# Substitutions in a minibinder against FAS-associated death domain protein

The target was FAS-associated death domain protein from Actinopteri, or possibly one domain of it.

Target sequence: MGEFLGLLYQISGSLDSENLKNLKFLCGDDIRKKELENISSGTDLFKNLMEKGKISIDNTGFLRLLLTEIKREDLLEKLDNFEKYGSGAQDDLPDAEEIEHLETAFEVICDNLGKQWKMFARKIGITDARLDQIQDRHPCDMREQIMQVLKTWQKVQGKGANAAELIRKLRECRLNLVADNVDEKLKTMQN

Starting binder: SFLQSEEFREEFEEFKREIERVLRQLNGGRPVSEAERRQARRDFRILAEVFVREMLKEARRRAQ

Folding the sequences together gives this model.
């Protein structure tokens, strides 16, 4: 959340008056003329576009289109860096196969990890404060709690997130049956 | 009430830290005045309120 809104604010602060005018023209089909007259900053524009569902943390395609049309390559680079998980680090994203492998591993772990999930979460680096938040947010839903642990781990690892690392961590926790289940499921996906 | 408000507060504190970094970049590295910080916090709050509203609509839709 914070990185997305920081990105929007940074883009807004980098727009000159001609950029804003062009963006408002490009949004003419999405924003009523009366509302366009009340937009005096990039922040006003982005607020409106979010309210209409045209941009969101999960949907930046329209923002990319807009920045492309005003030819701000420097701002497009900032958007590209955000879409590759934030703070400007340029890393190769896992390919579609590795993303699919991770999603499969998460499902197997969620179904098989069981009551020892907090021990595993601590082993992979999740703080006790974060575990408490996850439990408080998803009371009585251990499967969702485990999914949130895995999603948090994935976010922290960034480019280092892959199914092989999860299997290794499971074995370090002596959760070898769970690790075998993940490994076997992934092997069936290679065909 | 839901525990979502606590997670939102943690995210909002991250906003405040990012605000300072972004303002320094926009000012070309010059010190940021308190008035500039106050305005940036107001702008972030506006964007954050819309973001939260959209998240709550999605959560309500999923609860059906």
């Amino acid at each position: 959340m914070g990185e997305f809104l920081g990105l929007l604010y940074q883009i807004s602060g980098s727009l000159d008056s001609e950029n804003l005018k062009n963006l408002k023209f490009l949004c003419g089909d999405d924003i009523r003329k009366k509302e366009l007259e009340n937009i005096s900053s990039g922040t006003d524009l982005f607020k409106n576009l979010m309210e209409k569902g045209k941009i969101s943390i999960d949907n930046t395609g329209f923002l990319r289109l807009l920045l492309t049309e005003i030819k701000r390559e420097d701002l497009l680079e900032k958007l590209d860096n955000f879409e590759k998980y934030g703070s400007g680090a340029q890393d190769d994203l896992p390919d579609a196969e590795e993303i699919e492998h991770l999603e499969t591993a998460f499902e197997v772990i969620c179904d098989n990890l069981g009551k020892q999930w907090k021990m595993f979460a601590r082993k992979i680096g999740i703080t006790d404060a974060r575990l408490d938040q996850i439990q408080d947010r998803h009371p009585c839903d251990m499967r969702e709690q485990i999914m949130q642990v895995l999603k948090t781990w994935q976010k922290v690892q960034g480019k280092g997130a892959n199914a092989a690392e999860l299997i290794r961590k499971l074995r370090e926790c002596r959760l070898n049956l769970v690790a075998d289940n993940v490994d076997e499921k992934l092997k069936t996906m290679q065909n | 009430s839901f525990l979502q408000s606590e997670e939102f507060r943690e995210e909002f504190e991250e906003f405040k830290r990012e605000i300072e970094r972004v303002l320094r970049q926009l000012n070309g590295g010059r010190p940021v005045s308190e008035a500039e910080r106050r305005q940036a916090r107001r702008d972030f709050r506006i964007l954050a309120e819309v973001f939260v509203r959209e998240m709550l609509k999605e959560a309500r839709r999923r609860a059906q």

Changes in binding reflect how a computer model rated each variant's interface; structures and outcomes alike were predicted, not measured.

## Trial 1

The binder substitutions E7->K, A40->V and D43->S gave a predicted loss, so the starting design remained the incumbent. Neither design could be placed reliably on the target, leaving no contacts to explain the difference.

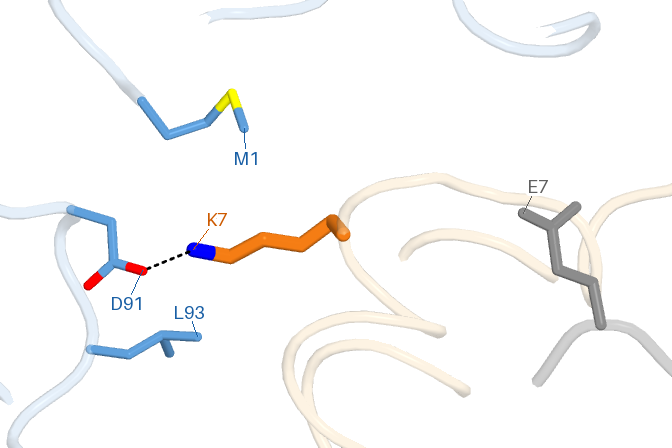
E7->K near target M1, D91 and L93, with the old side chain gray, the new one orange and target residues blue. These views use one predicted model apiece and draw its polar contacts as dashes; the text goes by what most predictions agree on, which may be fewer bonds.

## Trial 2

F2->Y, E7->W and E11->Q, all in the first helix, made a better predicted binder, which became the incumbent. It had a defined pose, with W7 and Q11 against target M1, while Y2 made no consistent contact. Replacing two charged glutamates may have suited the nonpolar methionine, although no substitution was tested alone.

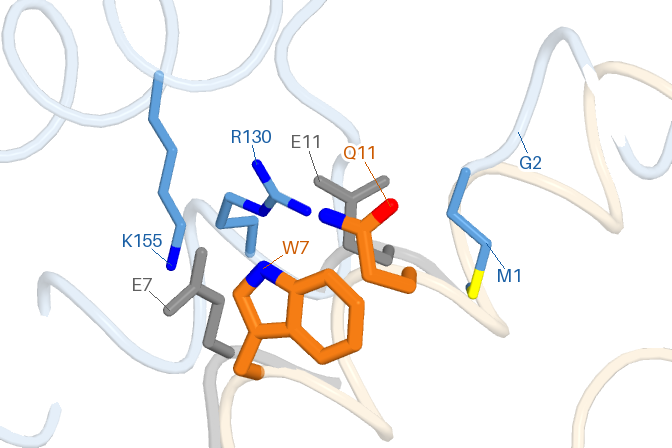
E7->W and E11->Q with target M1, G2, R130 and K155.

## Trial 3

A40->W, D43->L and L47->W, in the second helix, brought a large predicted loss. In the incumbent, A40 rested on target Y9, D43 on target Y9 and T43, and L47 on target T43, F46 and M50. The variant had no dependable pose, perhaps because this closely packed face lacked room for tryptophans.

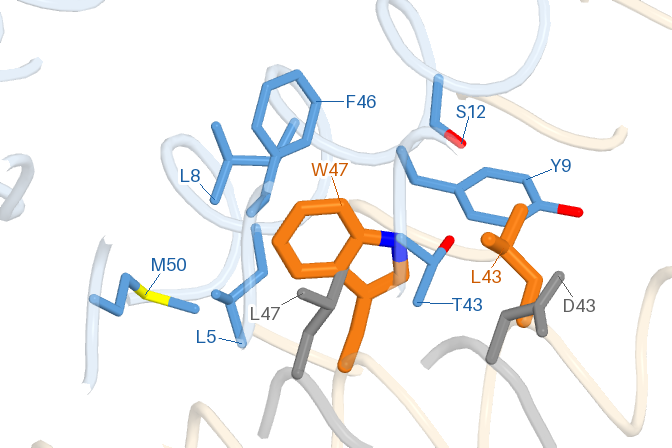
L47->W and D43->L beside target Y9, T43, F46 and M50.

## Trial 4

R9->K and Q11->L left predicted binding about the same, and the incumbent stayed. Binder position 9 had no stable contact with either side chain, and L11 met target M1 as Q11 had. The pose shifted, adding contacts from the first helix to target G2 and G6 without evident benefit.

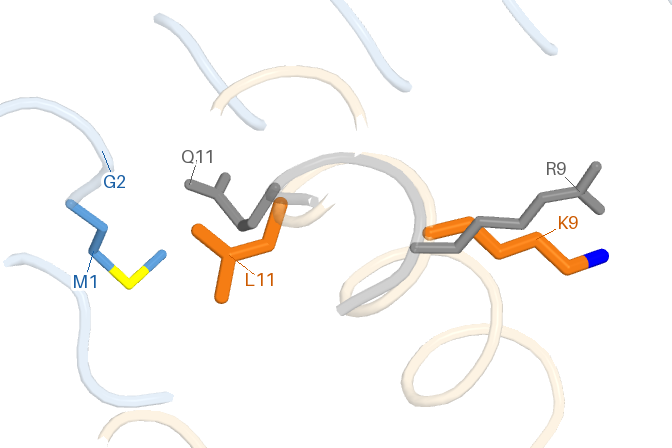
Q11->L and R9->K with target M1 and G2.

## Trial 5

E10->D, R17->Y and D43->Q made no appreciable predicted difference and were not kept. Binder positions 10 and 17 stayed out of steady contact. Q43 preserved the packing against target Y9 and T43 and added a hydrogen bond to the latter. The pose moved and binder L47 lost target M50, so new and lost contacts may have offset each other.

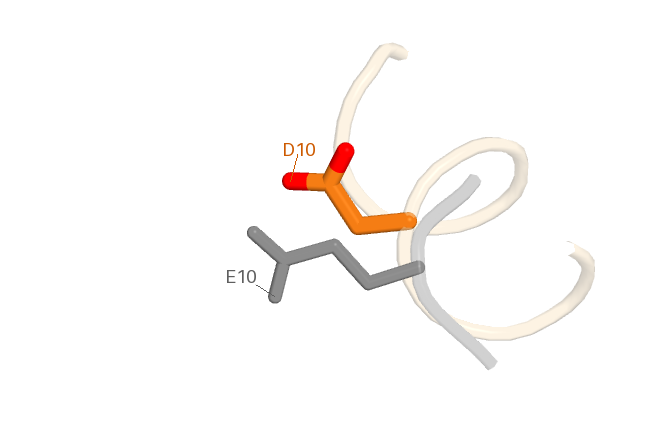
E10->D, with no target residue near enough to draw.

## Trial 6

Combining E10->D, V22->F and F51->W produced a poorer predicted binder. V22 had lain against target Y9 and Q10, and F51 against a hydrophobic patch of target M1, F4, L5 and I57. The variant's placement was uncertain, suggesting that one or both enlarged side chains fitted badly.

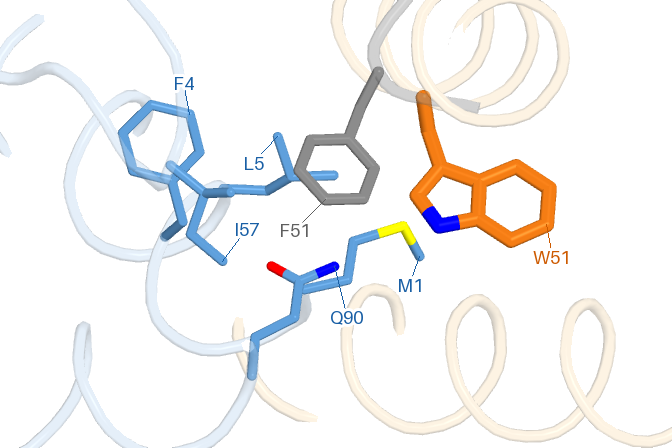
F51->W among target M1, F4, L5 and I57.

## Trial 7

With K16->R and N27->H, predicted binding was essentially unchanged, and the incumbent stood. Neither first-helix position engaged the target steadily before or after. Binder V50 lost its contact with target E51 at little apparent cost.

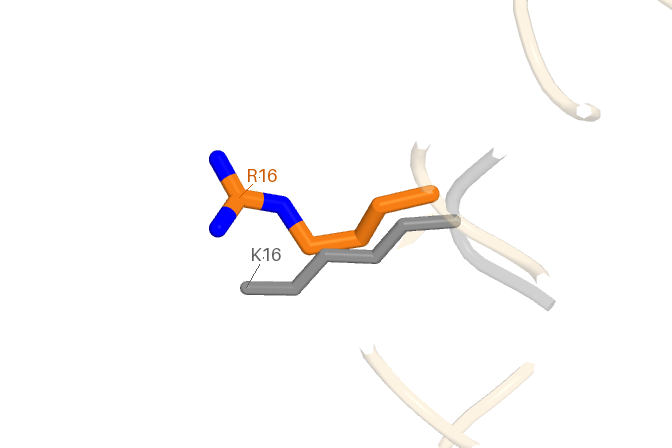
K16->R, with no target residue in drawing range.

## Trial 8

Q25->T and L47->N gave a much poorer predicted binder. Q25 had formed a hydrogen bond with target Q10, and L47 had covered target T43, F46 and M50; no reliable pose remained. Threonine may have been too short for that bond, and asparagine would probably have buried a polar amide on a largely nonpolar surface.

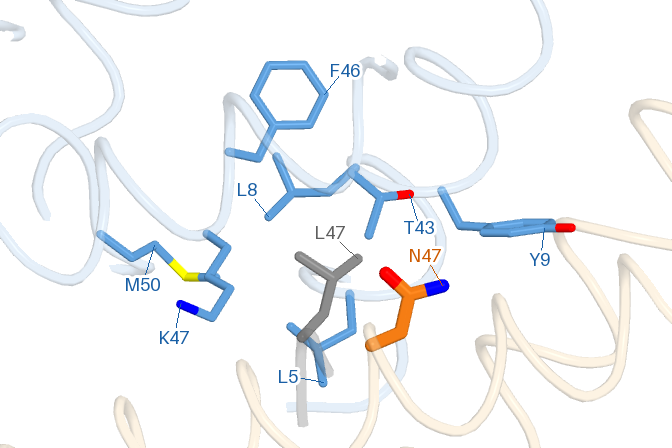
L47->N facing target T43, F46, K47 and M50.

## Trial 9

E6->R and S33->T yielded a predicted gain and were both carried forward. E6 had lacked a steady partner, whereas R6 lay against target K151; binder F8 also reached target M1. Arginine and lysine are both positive, so their contact was a matter of packing rather than charge attraction. Binder loop position 33 stayed off the interface, but a contribution from it could not be excluded.

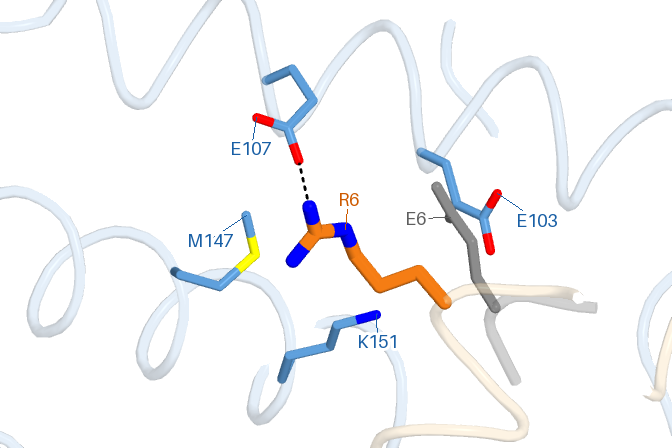
E6->R near target E103, E107, M147 and K151.

## Trial 10

Y2->S and L26->R led to a predicted loss. In the new incumbent, Y2 touched target A96 and I99, contacts that the small serine did not keep. L26 had covered target G13 and S14, while R26 only grazed G13. Weaker nonpolar packing, and the loss of binder Q25's hydrogen bond, may have outweighed a new salt bridge from binder E10 to target K151.

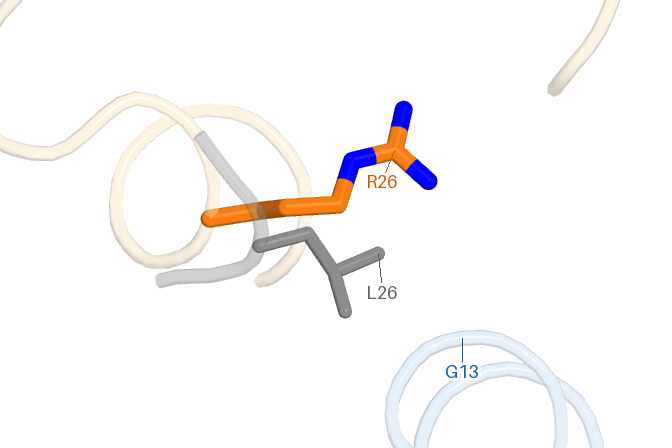
L26->R beside target G13.

## Trial 11

The variant carrying R6->E, W7->E and R9->K was a poorer predicted binder. R6 had met target K151, while W7 had packed against target M1 and L93 and made a backbone hydrogen bond to target E103. Neither glutamate held a contact in the shifted pose, which plausibly explained the decline. Binder position 9 remained unengaged.

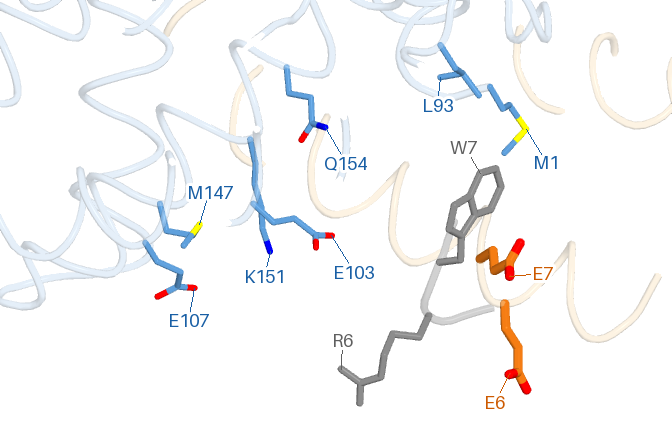
W7->E and R6->E with target M1, L93, E103 and K151.

## Trial 12

L47->S, A48->V and E54->Q caused a large predicted loss. L47 had nestled among target T43, F46, K47 and M50, A48 had brushed target L5, and E54 had lain along target M50 and E51. The variant could not be positioned with confidence. Tryptophan, asparagine and serine at binder position 47 had all accompanied large losses, suggesting a need for a medium-sized hydrophobic residue, though each came with other substitutions.

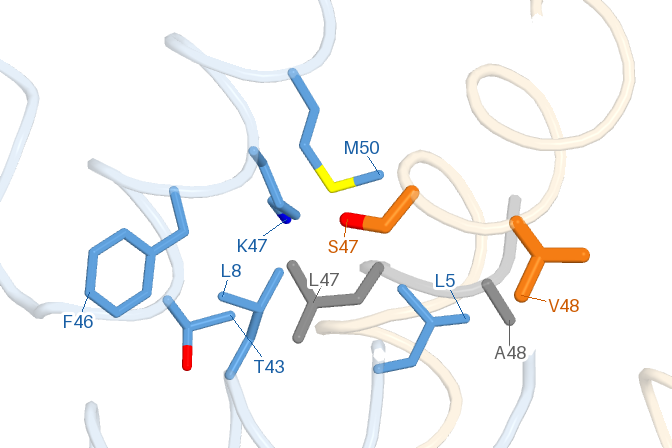
L47->S and A48->V near target L5, T43, F46 and M50.

## Trial 13

Y2->R, Q11->A and F51->L resulted in a predicted loss. A11 and L51 kept their predecessors' partners, but R2 gave up target A96 and I99. The pose also shifted, bringing binder E18 near the similarly negative target E3. Lost packing or charge repulsion could have been responsible.

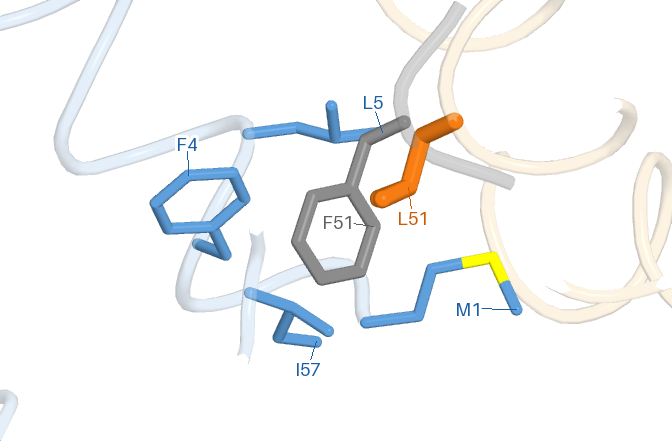
F51->L among target M1, F4, L5 and I57.

## Trial 14

S5->T, W7->E and L56->Q made a poorer predicted binder. T5 lost the serine's glancing contacts with target I99 and E103, and binder position 56 had none to lose. As in trial 11, E7 kept none of the tryptophan's interactions and the pose moved, consistent with a carboxylate being ill suited to target M1 and L93.

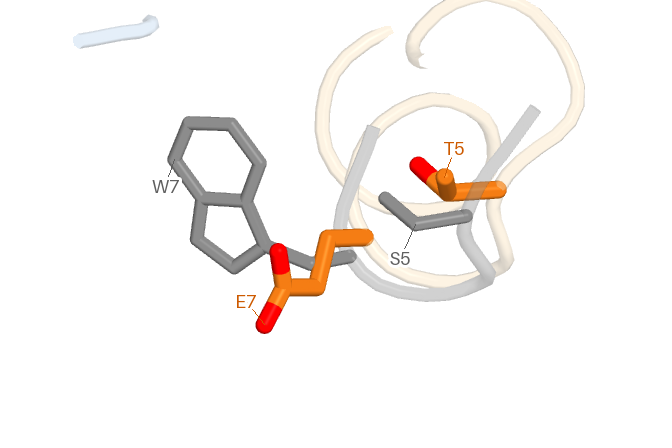
W7->E and S5->T, with no target residue close enough to show.

## Trial 15

For V50->D and M55->R, the outcome was a large predicted loss. V50 had sat against target K47, M50 and E51, and M55 against target L93. The variant had no trustworthy pose. Burying a charge costs favorable interactions with water, which probably disfavored these replacements; target E51 may also have repelled the aspartate.

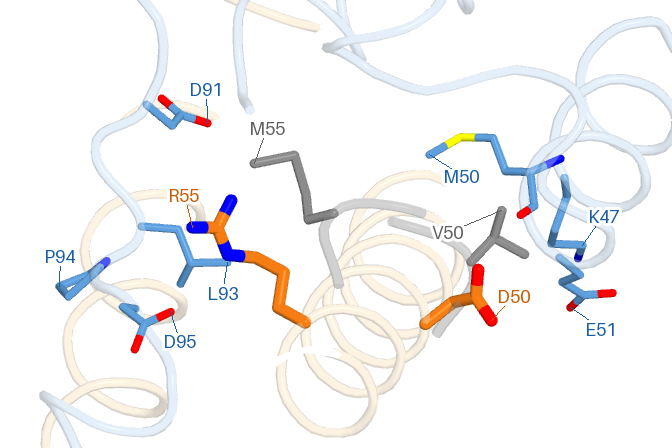
V50->D and M55->R with target K47, M50, E51 and L93.

## Trial 16

E10->D together with V52->L gave a predicted loss. Where the old residues had made only marginal contact, D10 formed a salt bridge with target K151 and L52 packed against target M1. Binder R53 also paired with target E51. These added contacts did not explain the result.

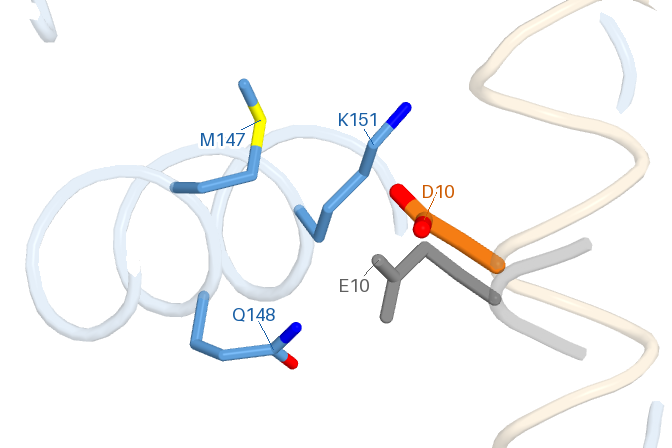
E10->D near target M147, Q148 and K151.

## Trial 17

R9->K, N27->H and V32->L produced a much better predicted binder, which replaced the incumbent. None of these positions contacted the target steadily, before or after. The pose shifted, however: binder F15 gained target G2 and L5, and binder V22 gained target G6, while binder Y2 and F8 lost their packing.

The effect was presumably indirect, through the seating of the first helix. Only the loop substitution V32->L had not been tried before, but the others had appeared in different combinations, so it could not be credited alone.

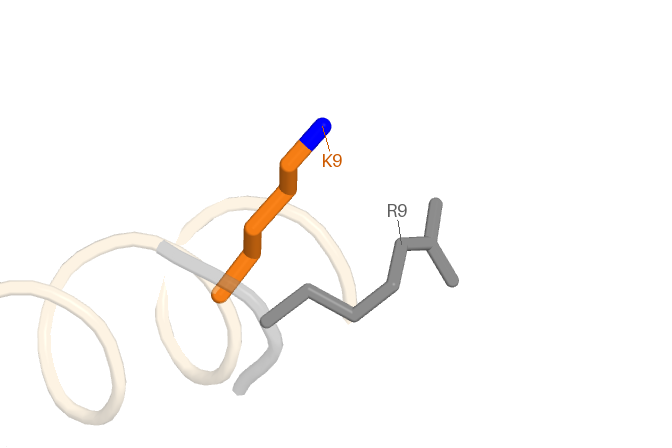
R9->K, with no target residue near enough to appear.

## What the predictions favored

The best design overall came from trial 17 and was a far better predicted binder than the start. It carried F2->Y, E6->R, E7->W, R9->K, E11->Q, N27->H, V32->L and S33->T.

Final binder: SYLQSRWFKEQFEEFKREIERVLRQLHGGRPLTEAERRQARRDFRILAEVFVREMLKEARRRAQ

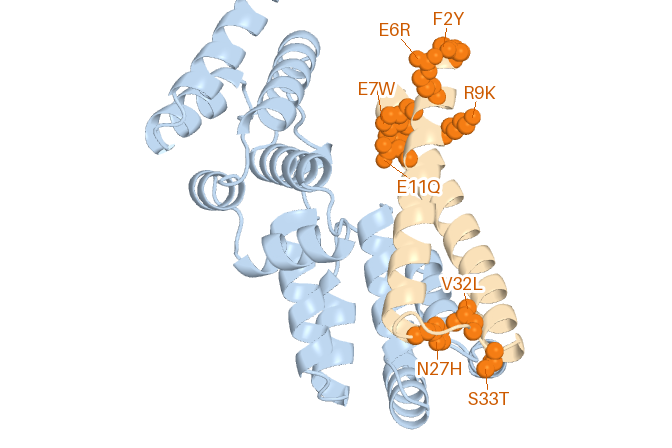
The final complex, with the target pale blue, the binder pale orange and side chains that differ from the start as orange spheres.

The final, confidently modelled interface rested on residues present from the start. Even binder R6, W7 and Q11, which touched the target in earlier poses, lay outside it.

The predictions favored a hydrophobic face spanning both binder helices. In the first, F15, I19, V22, L23 and L26 covered the target helix from G2 to G13, including Y9. In the second, aliphatic I46, L47 and V50 met the target surface around T43, K47 and M50, while binder F51 and M55 lay against target M1.

Complementary polar groups surrounded this core. Binder E18, R21, R42, E49 and R53 formed salt bridges with target R137, D136, D44, K47 and E51, respectively, and binder Q25 and D43 made hydrogen bonds to target Q10 and T43.

Although substitutions were always tested in groups, the predictions favored keeping leucine at binder position 47, phenylalanine at 51 and aromatic residues at 2 and 7. They argued against charges at 26, 50 and 55, and against large aromatic side chains at 22 and 40.